Nanobody variants against a Litoreibacter sulfotransferase family protein

The target is a sulfotransferase family protein from Litoreibacter, possibly one domain of it.

Target sequence: MRRAVQVTSKDHILKVMSLTRFHFVAGLPKSGARYFASLLAQNSRFCVSSDSPAHSVFCHLTEAWAQQDGPLSFVDASTRTALLRASMDAVHHGRAMDSVVFDNNPEWLPHMASLAELFPLSRFILLVRDPARIAAEMAQETGGAQTPAALMSDHGVIGKPVGCIQAALTSKAAERLLLIDYDRLLSDPERVMNAMYSFLGDVVFTHDFRALPPAAPRAQRMPMGLARRVAAIGDGTRRRIQKNDLPIWRRSSGSAATMLLPEAG

Starting nanobody, numbered sequentially along the chain: EVQLQESGGGLVQAGGSLRLSCAASGRSISTYGIGWFRQAPGKEREFVAEIGPIIGITYYADSVKGRFTISRDNAKNTVYLQMNSLKPEDTAVYYCAALRSLFSLPSYWGQGTQVTVSS

The two are predicted to dock like this:
């Protein structure tokens, strides 16, 4: 049943965004965000966007305000917050009033701490996967044009999003992050989705998992020398993640930075 | 599609400075991530620095942190690499590249500009 809200136009916009009807989906490359979004889209209460201009609008507004002596530098913090919230609503055509909106974009990763302050009730769902498997898939797709070391470096296509997730896990946003291991999503999708609903505080929905891929694609066996290099580099990156970030594959237990993920594969 | 042209290379003594430019045409440079890469003779191309689209989140290789600064001038549709405290090890051909997003592989490359640092 739809709830009527009777407030001023500014108060209305701020109240809509505080109702936890707007969430962010991101993650590592090749880690199942597209398939996760297709699962979410089965629920008629959800509005799932993968190509919205939300991230671009967010970046342009925040950049315009950050320019020293720019024409918008005088806009105060309260008005900036209201405009960012209103723009998110407008990009999704006001669907947060009637639906739970998910914006799926890996480019959200660098902004999670800021977004957590801007949208205090929003959650961040992050798809993750073994970096060695990601590197193997990307090496196949590029015919080896990118070395695994380059991909996994702190400035590479895999290493950059890992760094963003690490930073978010040490920020005040950490309590609102849910990391979903893609291999576990594929092996035990019902448990993973139920944990996601619990994390959001939303009503459980019975999903149809017959349309999901049977398992994460395995690359053809690489030449032995390349496979060994990819595995070694992936282990180093994964160990770095585990020390700071991926140990959040843990249950709620009264920890200040507790995050819930399914344990069973 | 975007086209990229590097300039500003040359010969400089160790400890000196150079500023490289990456001028874009065809599209606004602000919508791309722009990276600088370098390749010394007989070595693989290596990452130097990157500036992300729009907001401009920056990344640097460890070997250049504190010495090099990447910046963008949207009005001139150009990205700059300010290189200070140059070392002979910085001698290479420098390439700029455009990335479609912060997390994408390079899609477009410039032709390169030579930087030579003499001892």
């Amino acid at each position: 049943m739809r709830r009527a809200v009777q407030v001023t136009s500014k108060d209305h916009i701020l109240k809509v965004m505080s109702l936890t009807r707007f969430h962010f989906v991101a993650g590592l490359p090749k880690s199942g965000a597209r398939y996760f979004a297709s699962l979410l889209a089965q629920n008629s209460r959800f509005c799932v966007s993968s190509d919205s201009p939300a991230h671009s609008v967010f970046c342009h507004l925040t950049e315009a305000w950050a320019q020293q002596d720019g024409p918008l530098s005088f806009v105060d913090a309260s008005t900036r917050t209201a405009l960012l919230r209103a723009s998110m609503d407008a990009v999704h055509h006001g669907r947060a009033m009637d639906s739970v909106v998910f914006d799926n974009n890996p480019e959200w990763l660098p902004h999670m701490a800021s977004l957590a302050e801007l949208f205090p009730l929003s959650r961040f769902i992050l798809l993750v996967r073994d970096p060695a498997r990601i590197a193997a898939e990307m090496a196949q797709e590029t015919g080896g044009a990118q070395t695994p070391a380059a991909l996994m470096s702190d400035h590479g296509v895999i290493g950059k999003p890992v760094g963003c997730i690490q930073a978010a896990l040490t920020s005040k946003a950490a309590e609102r992050l849910l990391l979903i291991d893609y291999d576990r999503l594929l092996s035990d999708p019902e448990r993973v989705m139920n944990a996601m609903y619990s994390f959001l505080g939303d009503v459980v929905f019975t999903h149809d998992f017959r349309a999901l891929p049977p398992a994460a694609p395995r690359a053809q066996r690489m030449p032995m020398g390349l496979a060994r290099r990819v595995a070694a580099i992936g282990d180093g990156t994964r160990r770095r993640i585990q020390k700071n970030d991926l140990p959040i594959w843990r249950r709620s237990s009264g920890s200040a930075a507790t995050m819930l993920l399914p344990e069973a594969g | 599609e975007v086209q990229l042209q590097e300039s500003g290379g040359g010969l400089v003594q160790a400890g000196g400075s150079l500023r490289l430019s990456c001028a874009a045409s065809g599209r606004s440079i602000s919508t791309y991530g722009i990276g600088w890469f370098r390749q010394a003779p007989g070595k693989e191309r290596e990452f130097v620095a990157e500036i992300g689209p729009i907001i401009g989140i920056t990344y640097y290789a460890d070997s250049v942190k504190g010495r090099f600064t990447i910046s963008r001038d949207n009005a001139k549709n150009t990205v700059y690499l300010q290189m200070n405290s140059l070392k002979p090890e910085d001698t290479a051909v420098y390439y700029c590249a455009a990335l479609r997003s912060l997390f994408s592989l390079p899609s477009y490359w410039g032709q390169g500009t030579q930087v030579t640092v003499s001892s």

All structures and binding outcomes here are computed predictions, and none has been measured in an experiment.

Variant 1. Is I54F/L105M predicted to weaken or strengthen binding to the target? Result: It strengthens predicted binding. In the binder's CDR2, Phe54 rests on the target's Cys59 and His60 as isoleucine did, and its ring may cover them better. In CDR3, Met105 keeps the target's Gln146 and Val157 but loses Met138. The binder's Ile55 also moves from target Cys59 to His111, and its Asn74 gains a hydrogen bond to target Glu63. Neither mutation can be credited alone, and both carry forward in the current lead.

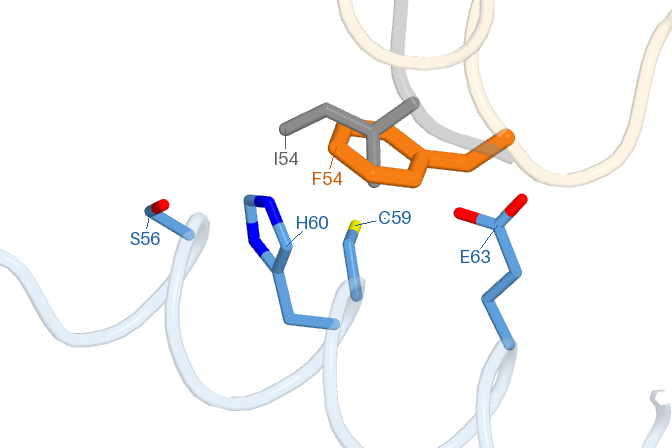
I54F beside target Ser56, Cys59, His60 and Glu63, with the old side chain in gray, the new one in orange and target residues in blue. Only one of the repeated predictions is pictured each time, with dashes for its possible hydrogen bonds; the discussion ignores those that don't recur across predictions.

Variant 2. Does I55Y/F103Y turn the current lead into a better or a worse binder in the model? Result: A far worse predicted binder, with no reliable placement on the target. In the lead, Ile55 lies against target His111, while Phe103 in CDR3 nestles among target Pro106, Glu107, Leu109, Pro110, Lys160, Pro161 and Cys164. This largely nonpolar pocket may have no room or partner for a tyrosine hydroxyl, though the added bulk at position 55 could also be responsible.

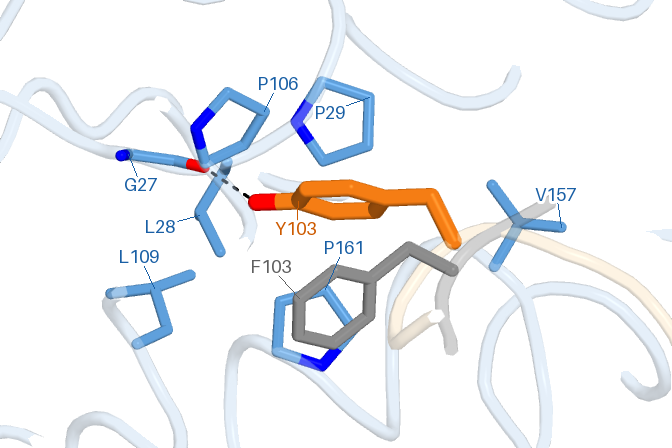
F103Y with nearby target residues, including Pro106, Leu109, Val157 and Pro161.

Variant 3. Does S28T/L99K make the nanobody bind better in the prediction? Result: Yes, predicted binding goes up. Position 28 in CDR1 has no lasting target contact as either residue. In CDR3, Leu99 only grazed target Lys160, and Lys99 now puts a like charge near it, so the mutated residues' contacts do not explain the gain. It may arise elsewhere: the binder's Thr31 meets target His60, its framework Lys65 forms a salt bridge with target Asp154, and its Leu102 settles against target Lys160, although its Met105 leaves target Gln146. Both mutations join the current lead.

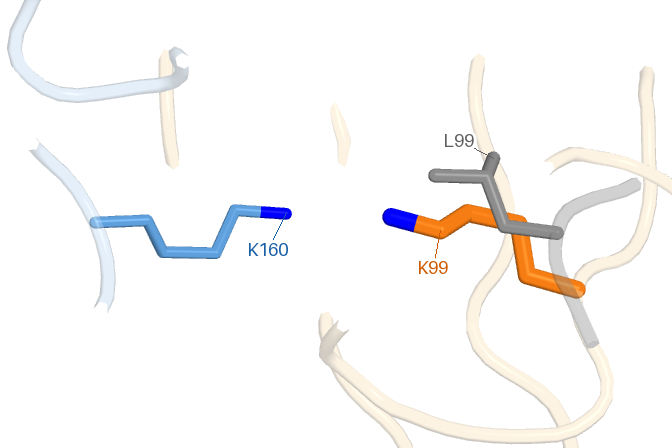
L99K next to target Lys160.

Variant 4. How is the I55T/M105R variant predicted to bind compared with the current lead? Result: About as well as the lead, which stays unchanged. The binder's Ile55 lies across target Pro110 and His111, whereas the smaller, more polar threonine only brushes His111. Position 105 now has no stable target contact as methionine or arginine. The packing at position 55 seems dispensable here, unless the arginine offsets its loss.

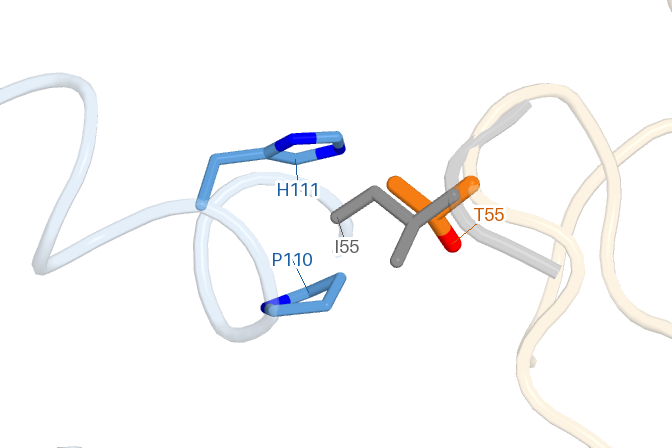
I55T beside target Pro110 and His111.

Variant 5. What does I55T/G56S do to predicted binding? Result: It weakens it, and the lead is kept. The binder's Thr55 again gives up target Pro110 and scarcely reaches His111, while position 56 stays off the target as glycine or serine. Because I55T was tolerated in variant 4, suspicion falls on G56S. Glycine may allow a CDR2 backbone shape that serine disfavors, though the contacts cannot show this.

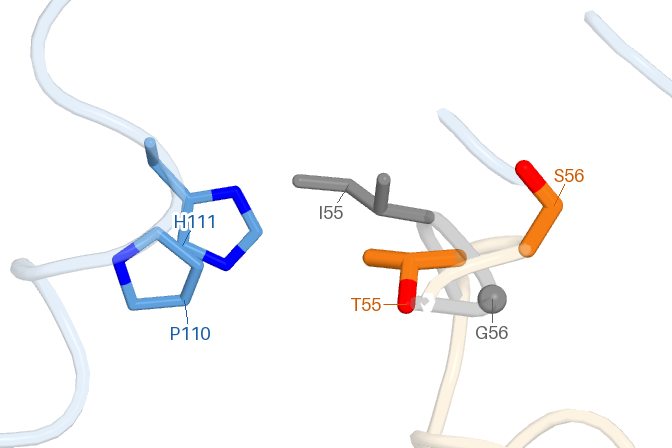
I55T and G56S with target Pro110 and His111.

Variant 6. Is I55T/S101L expected to weaken or strengthen binding? Result: It greatly weakens predicted binding, so neither mutation is kept. In the lead, Ser101 in CDR3 touches and hydrogen-bonds to target Glu107, a bond that leucine's side chain cannot make. The variant docks differently, with Leu101 against target Thr62 and Arg80, and Thr55 leaving target Pro110 and His111 to hydrogen-bond with Glu117. Giving up two holds at once may destabilize the original pose.

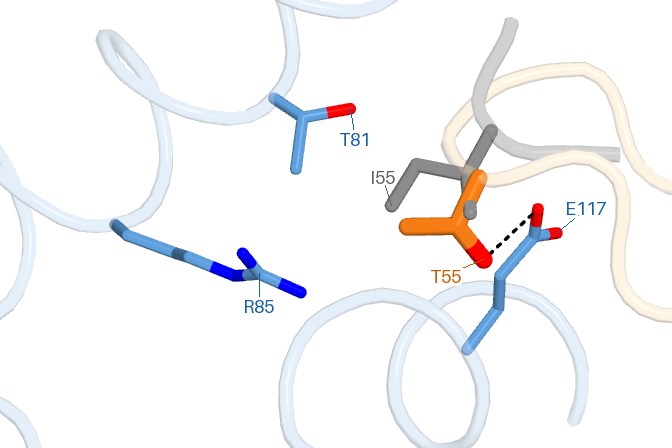
I55T near target Thr81, Arg85 and Glu117, with the lead superimposed on the variant's pose.

Variant 7. Would T31S/Y59Q make a better or a worse binder, as modelled? Result: A far worse predicted binder, whose position on the target is uncertain. In the lead, Thr31 in CDR1 touches target His60, and Tyr59 in CDR2 lies against target His155 and Lys160. Serine lacks threonine's methyl group, and glutamine lacks a flat ring to lay against a histidine and a lysine's long chain. The ring is plausibly the greater loss, but the two are not separated.

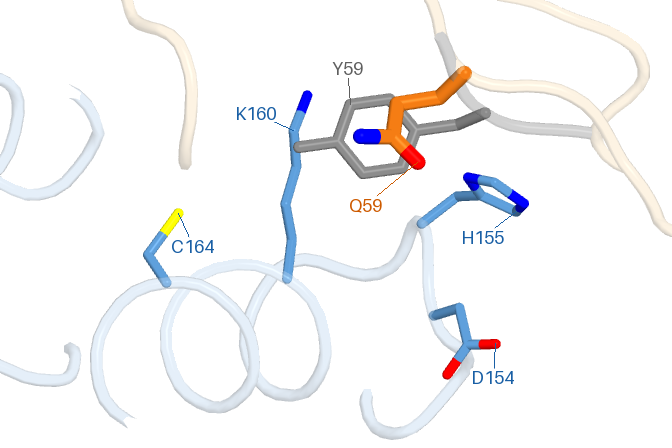
Y59Q among target Asp154, His155, Lys160 and Cys164.

Variant 8. Does F54V/S104F improve computed binding? Result: No, predicted binding is far worse, and no dependable pose emerges. The lead's Phe54 spans target Cys59, His60 and Glu63, a stretch of helix that valine is probably too short to cover. Its Ser104, in CDR3, only skims target Glu107, and a phenylalanine there could crowd the loop next to the binder's Phe103.

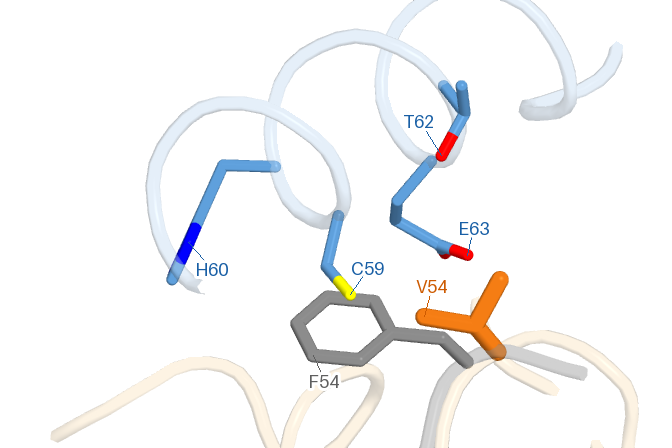
F54V near target Cys59, His60, Thr62 and Glu63, with the variant superimposed on the lead's pose.

Variant 9. How does the Y59S/F103L variant compare with the current lead in predicted binding? Result: It is predicted to bind far more weakly, with no trustworthy docking. The mutations remove two binder rings that both touch target Lys160. Serine is unlikely to reproduce Tyr59's packing on that lysine and His155. Leucine is still nonpolar, but may underfill the pocket where Phe103 sits and makes a backbone hydrogen bond to target Glu107.

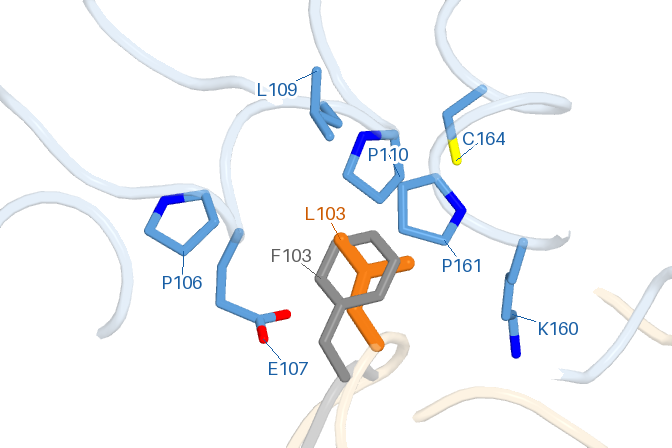
F103L among target Pro106, Glu107, Leu109, Pro110, Lys160, Pro161 and Cys164.

Variant 10. What does S101R/F103P do to modelled binding? Result: It sharply weakens predicted binding, and the model cannot settle on a complex. Arginine could in principle pair with target Glu107, but it is much longer than the serine that bonds there in the lead. Proline removes the binder's Phe103 ring along with the backbone NH, the likely donor in another hydrogen bond to Glu107. It may also bend CDR3.

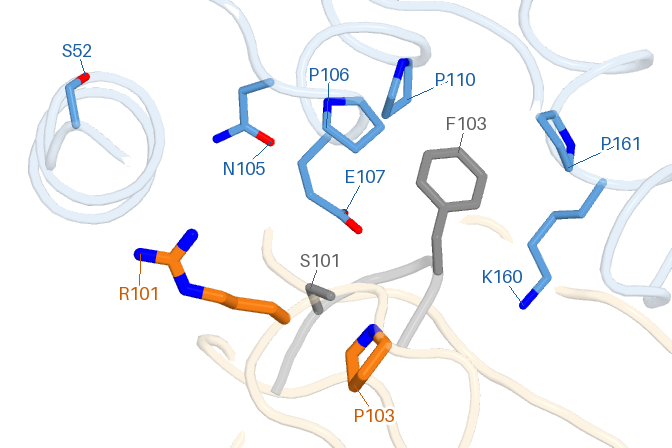
F103P and S101R near target Pro106, Glu107, Pro110 and Lys160, with the variant superimposed on the lead's pose.

Variant 11. Is S101I/F103V predicted to weaken or strengthen binding? Result: It weakens predicted binding by a wide margin, leaving no credible pose. Isoleucine cannot repeat the side-chain hydrogen bond from the binder's Ser101 to target Glu107. Valine keeps the backbone NH at position 103 but offers much less surface to the target's pocket. Alongside the other replacements of Phe103, this suggests that shape matters there as well as nonpolar character.

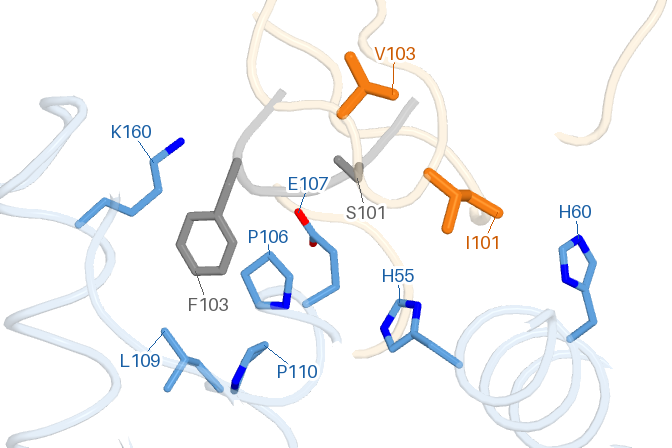
F103V and S101I near target Pro106, Glu107, Leu109, Pro110 and Lys160, with the variant superimposed on the lead's pose.

Variant 12. Does S101L/P106F give a better or a worse predicted binder? Result: A better one, and both mutations enter the current lead. The binder's Leu101 loses serine's hydrogen bond but still rests against target Glu107, presumably along its nonpolar stem. Binder position 106, in CDR3, has no persistent target contact as proline or phenylalanine, so any effect is probably through loop shape. The contacts do not explain the gain. S101L was also in variant 6, so its value appears to depend on the accompanying mutation.

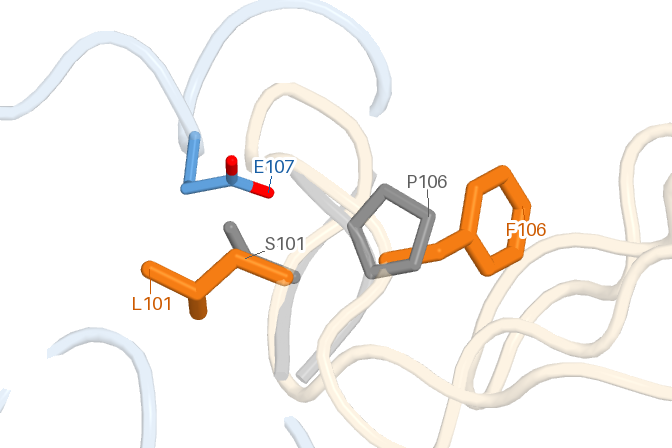
S101L and P106F with target Glu107.

Variant 13. Does L101F/S104E make the nanobody bind better in the model? Result: No, predicted binding is worse, and the lead stands. The binder's Phe101 contacts target Glu107 as leucine did. Its Glu104, like serine, hardly touches Glu107, but brings a negative charge near that acidic residue. The binder's Leu102 also loses contact with target Pro110. Either charge repulsion or a loop nudged by the larger ring could account for the decline.

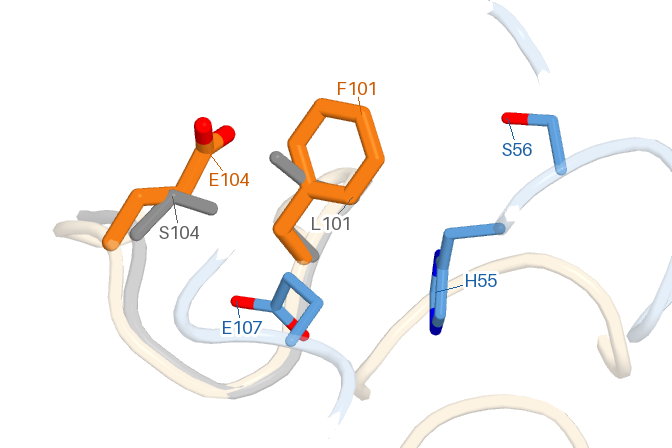
L101F and S104E with target His55, Ser56 and Glu107.

Variant 14. How is the S30Y/Y59M variant expected to bind relative to the current lead? Result: Far more weakly, with no convincing predicted arrangement on the target. In the lead, Ser30 in CDR1 hydrogen-bonds to target Glu63, and Tyr59 covers target Asp154, His155 and Lys160. Tyrosine at position 30 is probably too long to keep the same bond, while flexible methionine at 59 may be a poor substitute for a rigid ring.

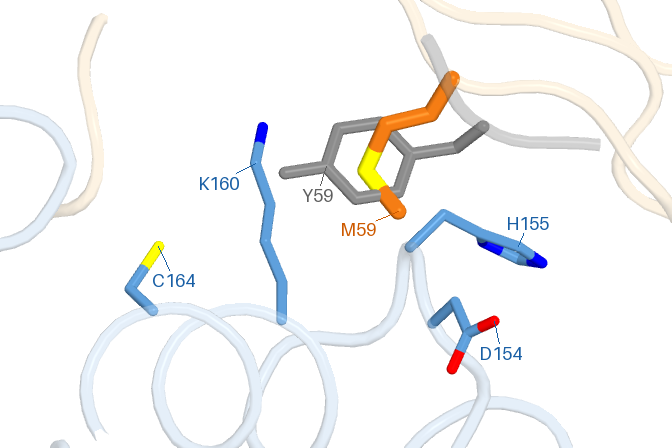
Y59M among target Asp154, His155, Lys160 and Cys164.

Variant 15. What does E50Q/L102G do to predicted binding? Result: It weakens it greatly. In the lead, Glu50 in CDR2 forms a salt bridge with target Lys160. Leu102 in CDR3 rests on target Pro110 and Lys160 and makes backbone hydrogen bonds to Glu107 and Lys160. The variant adopts another pose, with Gln50 at target Thr170 and Ser171 and the Gly102 backbone bonding to target His111 and Ser114. Removing both the charge and the leucine side chain probably loosens the grip on Lys160.

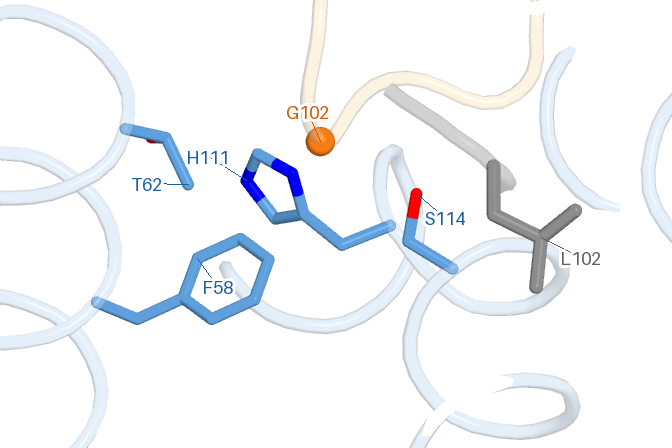
L102G near target Phe58, Thr62, His111 and Ser114, with the lead superimposed on the variant's pose.

Variant 16. Is L102F/S104P expected to weaken or strengthen binding? Result: It severely weakens predicted binding, and no pose is well supported. Phenylalanine may be too broad for the place the binder's Leu102 occupies against target Pro110 and Lys160. The binder's Ser104 has little contact with target Glu107 to lose, but proline restricts the backbone. Either could disturb the hydrogen bonds made by the backbone of binder residues 102 and 103.

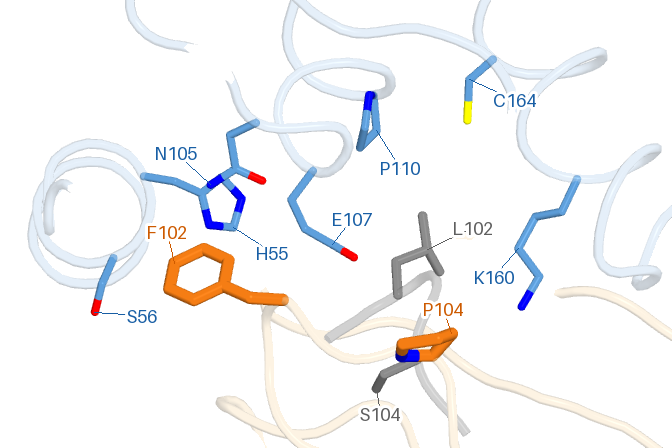
L102F and S104P near target Glu107, Pro110, Lys160 and Cys164, with the variant superimposed on the lead's pose.

Variant 17. Does Y59T/L101R make a better or a worse binder in the prediction? Result: A far worse predicted binder, so neither mutation is adopted. The binder's Thr59 keeps target His155 but loses Asp154 and Lys160. Its Arg101 only grazes target Glu107, with no salt bridge to replace leucine's packing. Elsewhere, the binder's Ser30 and Leu102 lose their hydrogen bonds to target Glu63 and Lys160 respectively, and its Ile55 leaves target His111. Binder Met105 regains target Gln146, but the interface as a whole appears to loosen.

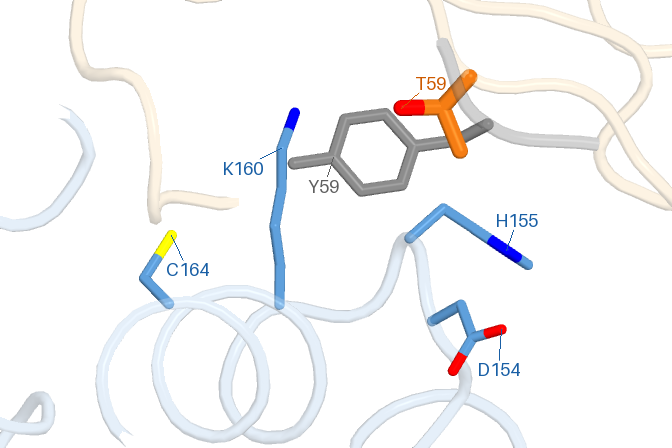
Y59T among target Asp154, His155, Lys160 and Cys164.

The best design overall is variant 12, carrying S28T/I54F/L99K/S101L/L105M/P106F. It is predicted to bind far better than the starting nanobody, and its interface is modelled with confidence.

Final sequence: EVQLQESGGGLVQAGGSLRLSCAASGRTISTYGIGWFRQAPGKEREFVAEIGPFIGITYYADSVKGRFTISRDNAKNTVYLQMNSLKPEDTAVYYCAAKRLLFSMFSYWGQGTQVTVSS

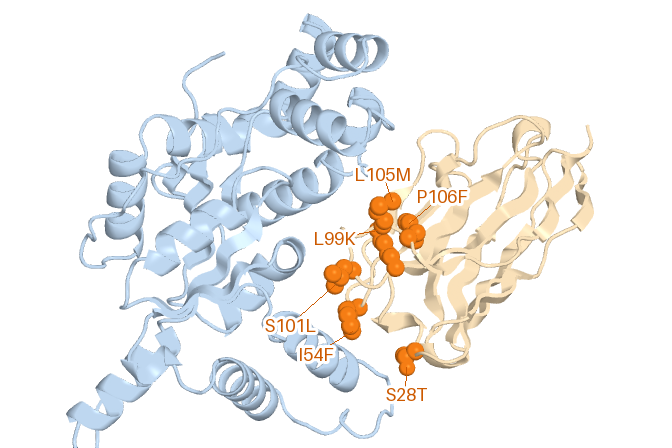
The whole final complex, with the target in pale blue, the binder in pale orange and the side chains that differ from the start as orange spheres.

What does this target want from a binder? Mutations always came in pairs, so preferences at single positions are inferences. The predictions favor phenylalanine at binder position 103, filling the pocket lined by target Pro106, Leu109, Pro110, Pro161 and Cys164. Beside it they favor Leu102, with a CDR3 backbone able to hydrogen-bond to target Glu107 and Lys160. That lysine also takes a salt bridge from the binder's Glu50 and packing from its Tyr59, whose ring extends over target Asp154 and His155.

Around this core, the predictions favor a large nonpolar side chain at binder position 54 over target Cys59, His60 and Glu63, and isoleucine at 55 over target Pro110 and His111, although threonine was tolerated once. The best design also has Leu101 against target Glu107, Ser30 bonding to target Glu63 and Lys65 pairing with target Asp154.

The predictions argue against replacing the binder's Phe103 or Tyr59, since every variant that did so fared far worse. They also disfavor variants that neutralize Glu50, resize Leu102, put arginine at 101, or exchange Gly56 or Ser104 for larger or more rigid residues.